# A minibinder against a Methanocella DUF429 protein

This site on the DUF429 domain-containing protein from Methanocella poses a problem of mixed chemistry. Phenylalanines and other hydrophobic side chains lie among arginines, lysines and the polar backbone of a loop. A binder has to cover the greasy parts without stranding polar groups away from water.

The target sequence is: MGVDLAALPKNQTGACTLSDGEYSCTTLRSDEEILQYIRDANPAVIAFDAPLTLPRGRCCFDDACCGTRKIRECDRMLISRGHRVFPPGFSFMKQLTLRGVALRKILEAEGYRLIEVHPRTSMRILGHADFGASPRTEHERDACAAALVAKLYDEGLAEELGDDEGVIVIPKAPMK

The 65-residue starting binder is: RPSFAEAEARAEALGLPPYVEVPYDGEAEDDEDEYRDEDEDGWVLILFAVLRNRRRRFEVRFERR

In silico complex, binder last:
């Protein structure tokens, strides 16, 4: 399963279930809709296009509370590989990061396996993929890319970048 | 940990622009963010982000000190 999470419930979250090579997409908004969709599908692996962890030592983005770190080692590793990944602590990323962290806590407590992915980076590595006719929006297409990375991860065809602070999962480069 | 000189060469080889600009649909006010880091060879990674007029501009630079 792949989820292209929006920062706010009023905005479109793309969701994609990948089963037997078939992509099935929908658009969701509220956390309750996202959680119910996941529970109904009961997926083996859920890939989120959102930060699922805070920078080391942080519990929030109040600089008076737990420091001022804005970036994780997994983000730096992707940036060092030439990918344009937004730091989770930058002003326009804080809302998305906090939403992703909250959803991860709920879903892991229910026994789901979550991975963090970056669909644009993943598609650059893979080159091209055919998602069929199901995705109708950019958000649903990004959710399909996330679902594909979840499948590759489950098949041992993905790489984990980062450390105990956070991990981003990317496809292994295609073999020719 | 890869060197920042290698990171710059890799970005150029991939044909990535020095910045990306995308729409913003959140509630944050217009702001700027900066992150700086230096490797052992005196190269500096600089990240700049600008949120303005509902758009996010993100820039990655590698500079020699």
């Amino acid at each position: 399963m792949g989820v292209d999470l929006a920062a706010l419930p009023k905005n479109q979250t793309g969701a994609c279930t990948l089963s037997d090579g078939e992509y099935s997409c929908t658009t969701l908004r509220s956390d309750e809709e996202i959680l119910q969709y996941i529970r109904d599908a009961n997926p083996a692996v859920i890939a989120f296009d959102a930060p699922l962890t805070l920078p080391r030592g942080r519990c929030c983005f109040d600089d008076a509370c737990c420091g001022t770190r804005k970036i994780r080692e997994c983000d730096r590793m992707l940036i060092s590989r030439g990918h344009r990944v937004f730091p989770p602590g930058f002003s326009f990323m804080k809302q998305l990061t906090l939403r992703g962290v909250a959803l991860r806590k709920i879903l892991e407590a229910e026994g789901y396996r979550l991975i963090e992915v970056h669909p644009r980076t993943s598609m650059r590595i893979l080159g091209h993929a055919d998602f069929g006719a199901s995705p109708r929006t950019e958000h649903e297409r990004d959710a399909c890319a996330a679902a594909l990375v979840a499948k590759l991860y489950d098949e041992g065809l993905a790489e984990e970048l980062g450390d105990d602070e956070g991990v981003i999962v990317i496809p292994k480069a295609p073999m020719k | 940990r890869p060197s920042f000189a290698e990171a710059e060469a890799r970005a150029e080889a991939l044909g990535l622009p020095p910045y990306v600009e995308v729409p913003y649909d959140g509630e944050a006010e217009d702001d700027e963010d900066e992150y700086r880091d230096e490797d052992e060879d005196g190269w500096v990674l600089i990240l700049f982000a600008v949120l303005r007029n509902r758009r996010r501009r993100f820039e990655v630079r590698f500079e020699r000190r």

All structures and binding outcomes here are computed predictions, not measurements.

The binder lays four strands across target Ile79, Phe86, Phe90 and Phe92, while its helix meets target Ser80 and Arg81. Each round mutates the parent, meaning the best binder so far, and is judged against it.

## The helix and its adjoining loop

Round 1 combines p.Arg10Glu in the helix with p.Asp25His in the loop after strand 1, and is predicted to be deleterious. In the parent, binder Arg10 rests against target Arg81, and binder Asp25 hydrogen bonds to target Asn11. Glutamate might seem a natural partner for an arginine, but the variant cannot be placed reliably, and neither mutation can be blamed alone.

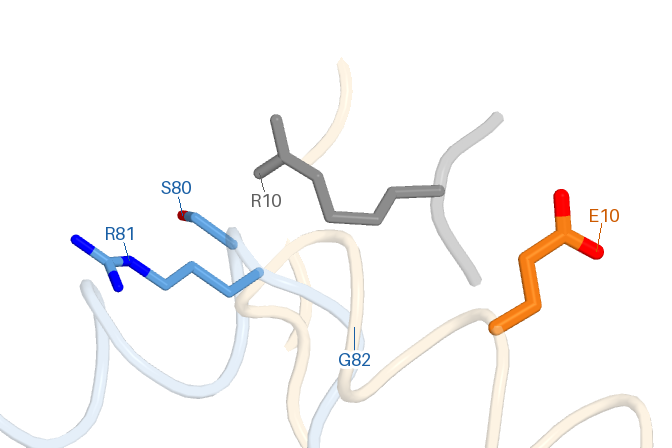
The p.Arg10Glu mutation, overlaid on the parent's pose, with the old side chain gray, the new one orange and target Ser80, Arg81 and Gly82 blue. In every panel, a dashed line is a polar contact in that particular model; some don't hold up in repeat predictions, and the text doesn't count them.

Round 2 pairs p.Leu16Lys, in the loop after the helix, with p.Leu45Phe in strand 3, and is predicted to be strongly deleterious. The parent's Leu16 lies against target Gly82 and Arg84, and its Leu45 against target Ile79. No dependable complex emerges. Added positive charge near an arginine could be responsible, as could crowding by the larger ring.

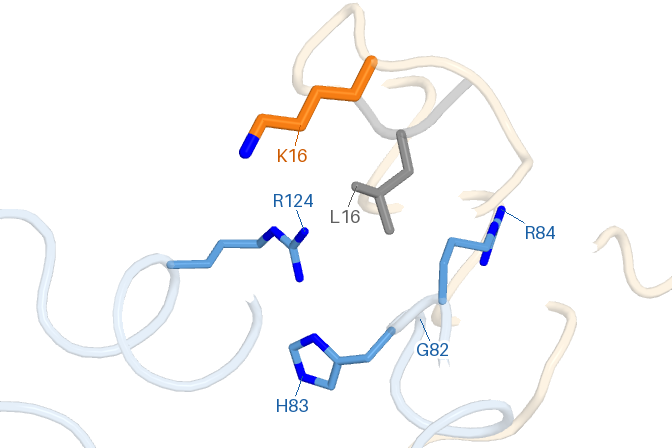
The p.Leu16Lys mutation on the parent's pose, beside target Gly82, His83, Arg84 and Arg124.

## Strand 4 and the aromatic patch

In round 3, p.Val60Gln in strand 4 is predicted to be strongly deleterious. Binder Val60 touches target Ile79 and Arg84, but the variant's position is uncertain. An amide needs hydrogen bond partners to repay the loss of water, and in this parent it may not reach any.

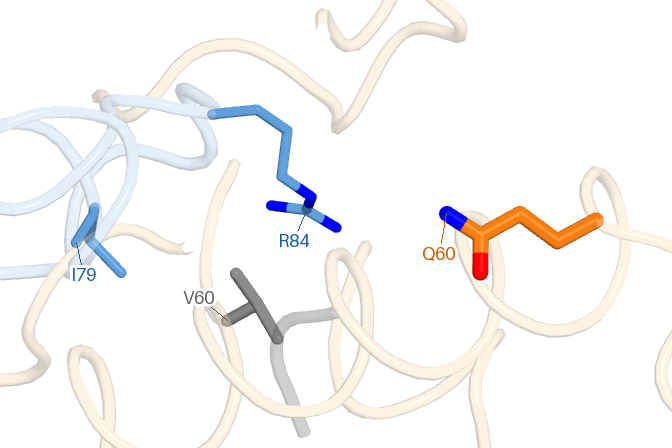
The p.Val60Gln mutation on the parent's pose, with target Ile79 and Arg84.

Round 4 makes p.Arg56Glu on the same strand, and the prediction is strongly deleterious. Binder Arg56 lies against target Phe86 and Phe92, whereas the glutamate variant has no trustworthy placement. Arginine can stack on aromatic rings, while a carboxylate is probably a poor neighbour for them.

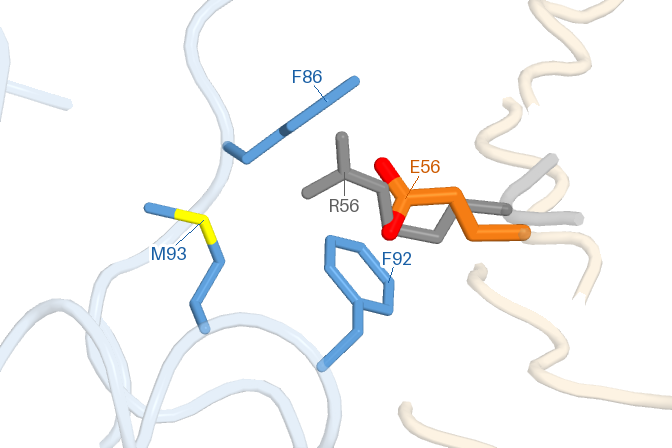
The p.Arg56Glu mutation near target Phe86, Phe92 and Met93.

Round 5 makes p.Arg56Val, which is predicted to be strongly beneficial. Valine keeps only the contact with target Phe92, suggesting that a compact, uncharged side chain suits this patch better than either charged one. Valine also favors strand geometry. Elsewhere, binder Ala11 gains contact with target Gly82, while binder Val60 leaves target Ile79. This variant becomes the parent.

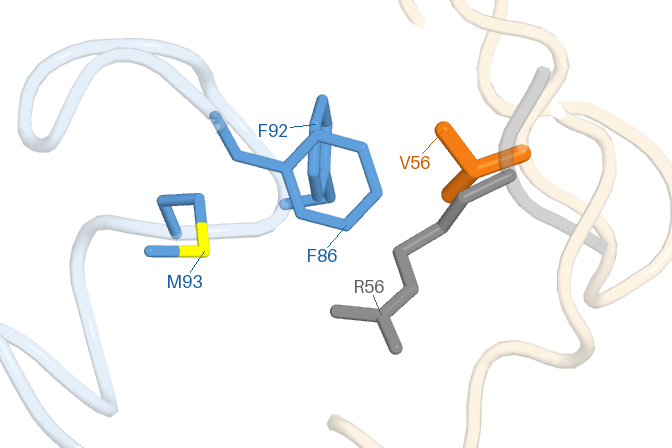
The p.Arg56Val mutation near target Phe86, Phe92 and Met93.

## The sheet face and its polar rim

Round 6 joins p.Arg10Glu with p.Asp33Ala in strand 2, a pair predicted to be strongly deleterious. The parent's Asp33 forms a salt bridge with target Lys70 and hydrogen bonds to both the side chain and backbone of target Ser91. Its Arg10 bonds to the backbone of target Ser80. The variant cannot be positioned with confidence. Alanine cannot supply the aspartate's network, a plausible cost, although the helix mutation may contribute too.

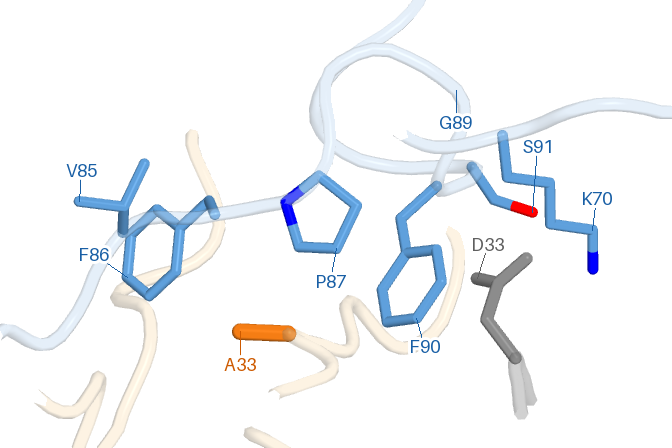
The p.Asp33Ala mutation on the parent's pose, with target residues including Lys70, Phe90 and Ser91.

In round 7, p.Leu47Arg in strand 3 and p.Phe58Tyr in strand 4 are together predicted to be strongly deleterious. Binder Leu47 covers target Ile79 and Phe90, while binder Phe58 nestles against target Val85, Phe86, Pro87 and Phe90. No reliable arrangement is found. Burying a charge or a hydroxyl in this hydrophobic centre is probably costly, but their effects cannot be separated.

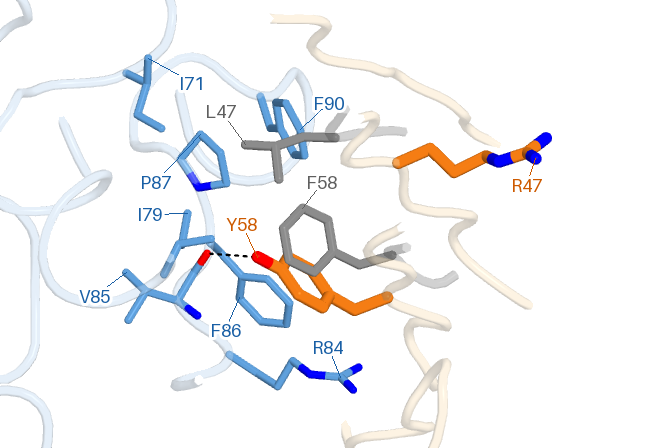
The p.Leu47Arg and p.Phe58Tyr mutations among target residues including Ile79, Val85, Phe86, Pro87 and Phe90.

Round 8 brings p.Ala11Gln in the helix and p.Asp37Glu in strand 2, and is predicted to be beneficial. Where the alanine touches target Gly82, the glutamine hydrogen bonds to target Arg84. Binder Glu37 preserves the salt bridge to target Arg76 with a longer side chain, and binder Val60 regains target Ile79. Extra reach may help at either mutated position, and both mutations are carried forward.

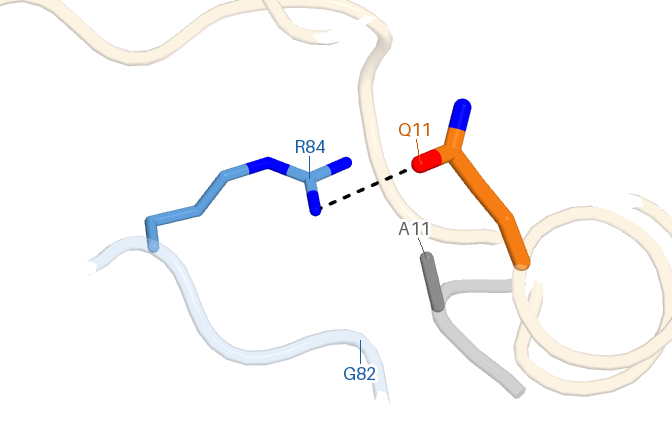
The p.Ala11Gln mutation with target Gly82 and Arg84.

Round 9, combining p.Leu16Asp and p.Phe58Val, is predicted to be deleterious. Binder Asp16 gives up target Gly82 but gains a salt bridge to target Arg124. Binder Val58 touches target Phe86 and Phe92, losing the ring's contacts with Val85, Pro87 and Phe90. The lost packing may outweigh the new ion pair, though neither mutation is tested alone.

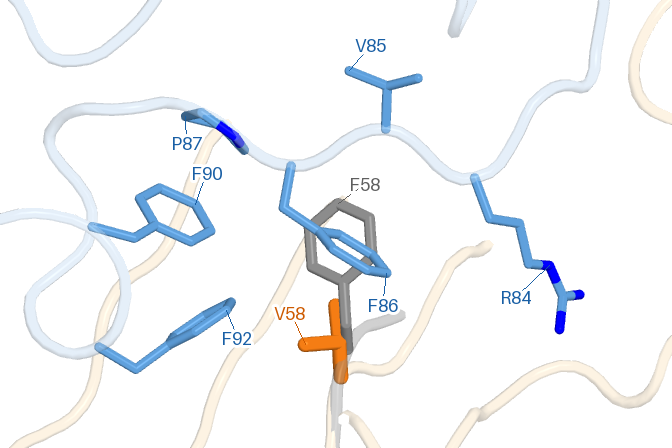
The p.Phe58Val mutation facing target Arg84 to Pro87, Phe90 and Phe92.

In round 10, p.Tyr35Ile in strand 2 is predicted to be deleterious. The tyrosine contacts target Ile71 and Phe90 and hydrogen bonds to target Arg76. Isoleucine keeps the first two and adds target Lys70 and Pro87, but cannot make the bond. A wholly nonpolar side chain may be a poorer match for this basic rim.

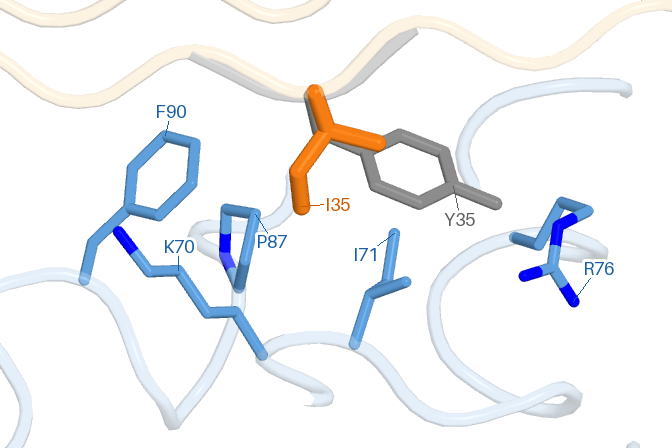
The p.Tyr35Ile mutation with target Lys70, Ile71, Arg76, Pro87 and Phe90.

## Strand 4 and the target's central loop

Round 11 applies p.Val60Gln to the current parent, where it is predicted to be beneficial. Glutamine retains valine's contacts with target Ile79 and Arg84 and adds hydrogen bonds to the backbone of target His83 and Val85. Meanwhile, binder Gln11 trades its bond to target Arg84 for contact with Gly82. The reversal from round 3 suggests that the three intervening mutations, in some combination, let the amide reach its partners. This variant becomes the parent.

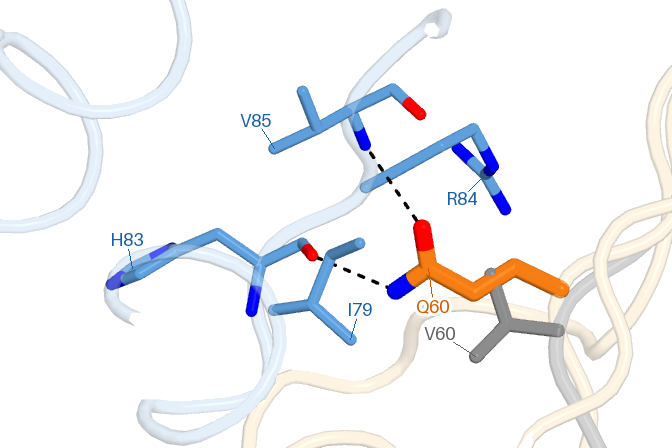
The p.Val60Gln mutation with target Ile79, His83, Arg84 and Val85.

Round 12 makes p.Gln60Ile, predicted to be strongly deleterious. Isoleucine still touches target Ile79 and Arg84, but both backbone hydrogen bonds disappear. This supports the inference that the amide is what makes glutamine valuable in this parent.

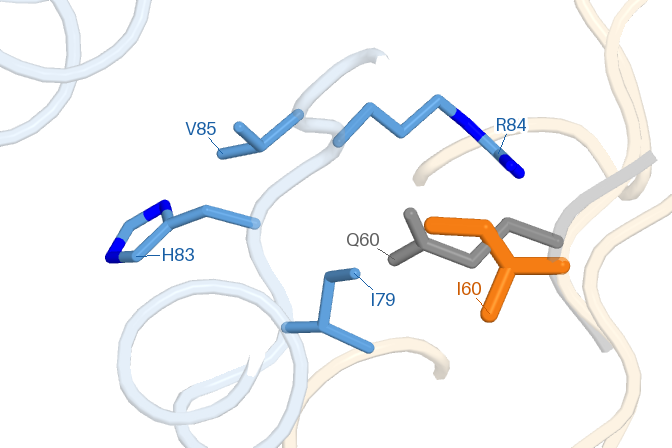
The p.Gln60Ile mutation with target Ile79, His83, Arg84 and Val85.

## Strand 2 and the loop leading into it

In round 13, p.Tyr35Glu is predicted to be neutral, so the parent stays. The tyrosine here touches target Ile71 and Phe90, with no bond to Arg76, while glutamate touches target Lys70 and Phe90. An acid near the lysine may compensate for the lost ring, although no salt bridge is modelled.

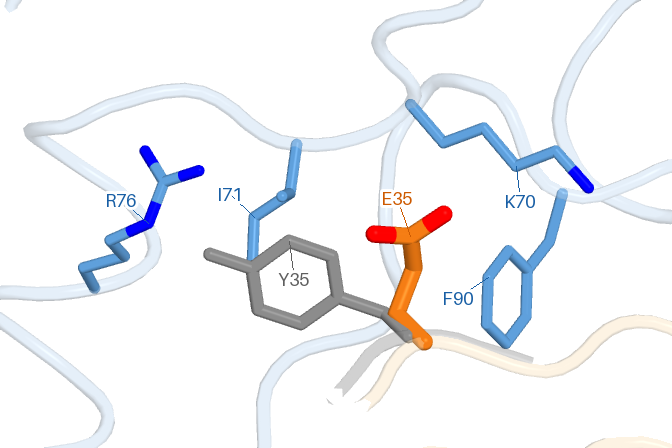
The p.Tyr35Glu mutation with target Lys70, Ile71, Arg76 and Phe90.

Round 14 places p.Glu27Tyr in the loop, with a strongly deleterious predicted effect. Both residues contact target Leu8, but the backbone hydrogen bond to target Gln95 is lost, as is the distant salt bridge from binder Arg1 to target Glu73. The ring may shift the loop and alter how the whole binder sits.

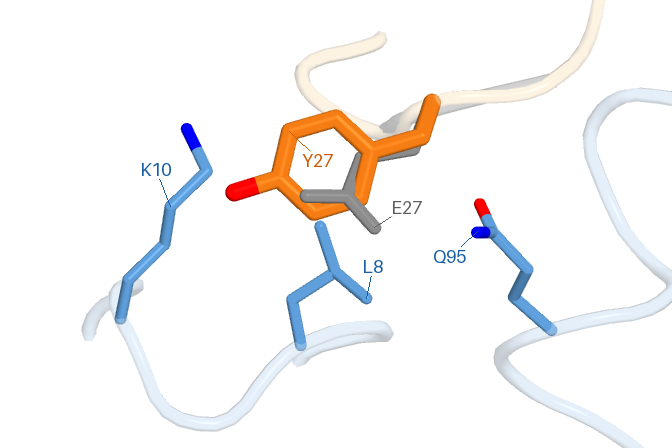
The p.Glu27Tyr mutation beside target Leu8, Lys10 and Gln95.

In round 15, the neighbouring p.Gly26Leu is predicted to be strongly deleterious. The glycine only grazes target Leu8 and Gln95, and the variant has no credible docked position, so contacts explain little. The loop may need a backbone conformation that glycine adopts easily, or it may lack room for leucine.

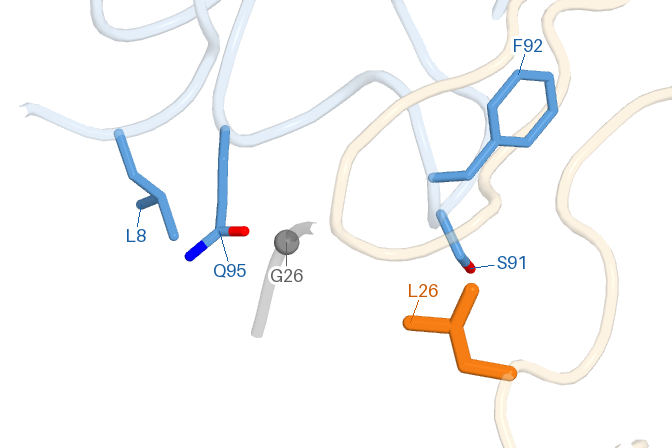
The p.Gly26Leu mutation on the parent's pose, with target Leu8, Ser91, Phe92 and Gln95.

## The interface as a whole

The best design is the round 11 variant, carrying p.Ala11Gln, p.Asp37Glu, p.Arg56Val and p.Val60Gln. Its predicted binding is far better than that of the start, and its interface is modelled with confidence.

Its sequence is: RPSFAEAEARQEALGLPPYVEVPYDGEAEDDEDEYREEDEDGWVLILFAVLRNRRVRFEQRFERR

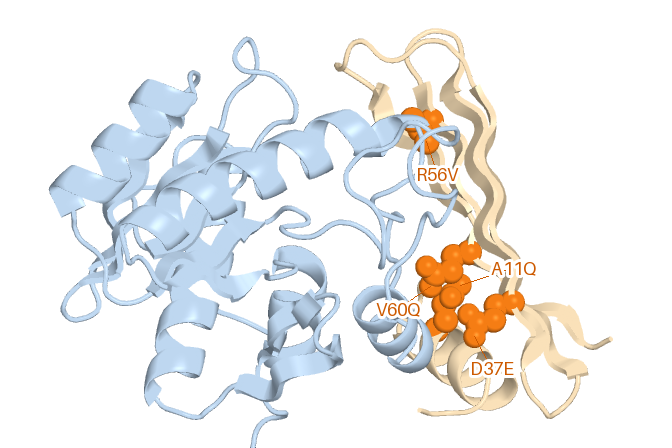
The final complex, with the target pale blue, the binder pale orange and the side chains that differ from the start as orange spheres.

The predictions favor a hydrophobic centre, with binder Val56 against target Phe92 and, on the evidence of paired mutations, binder Leu47 and Phe58 around target Phe90. Beside that centre they favor binder Gln60, provided the rest of the design lets it bond to the target backbone.

At the rim, the favored design has acids at binder positions 33 and 37, facing target Lys70 and Arg76, and glutamine at 11. Position 35 accepts tyrosine or glutamate. The changes to avoid are charge on the aromatic patch, isoleucine at binder position 35 or 60, and bulky replacements for binder Gly26 or Glu27.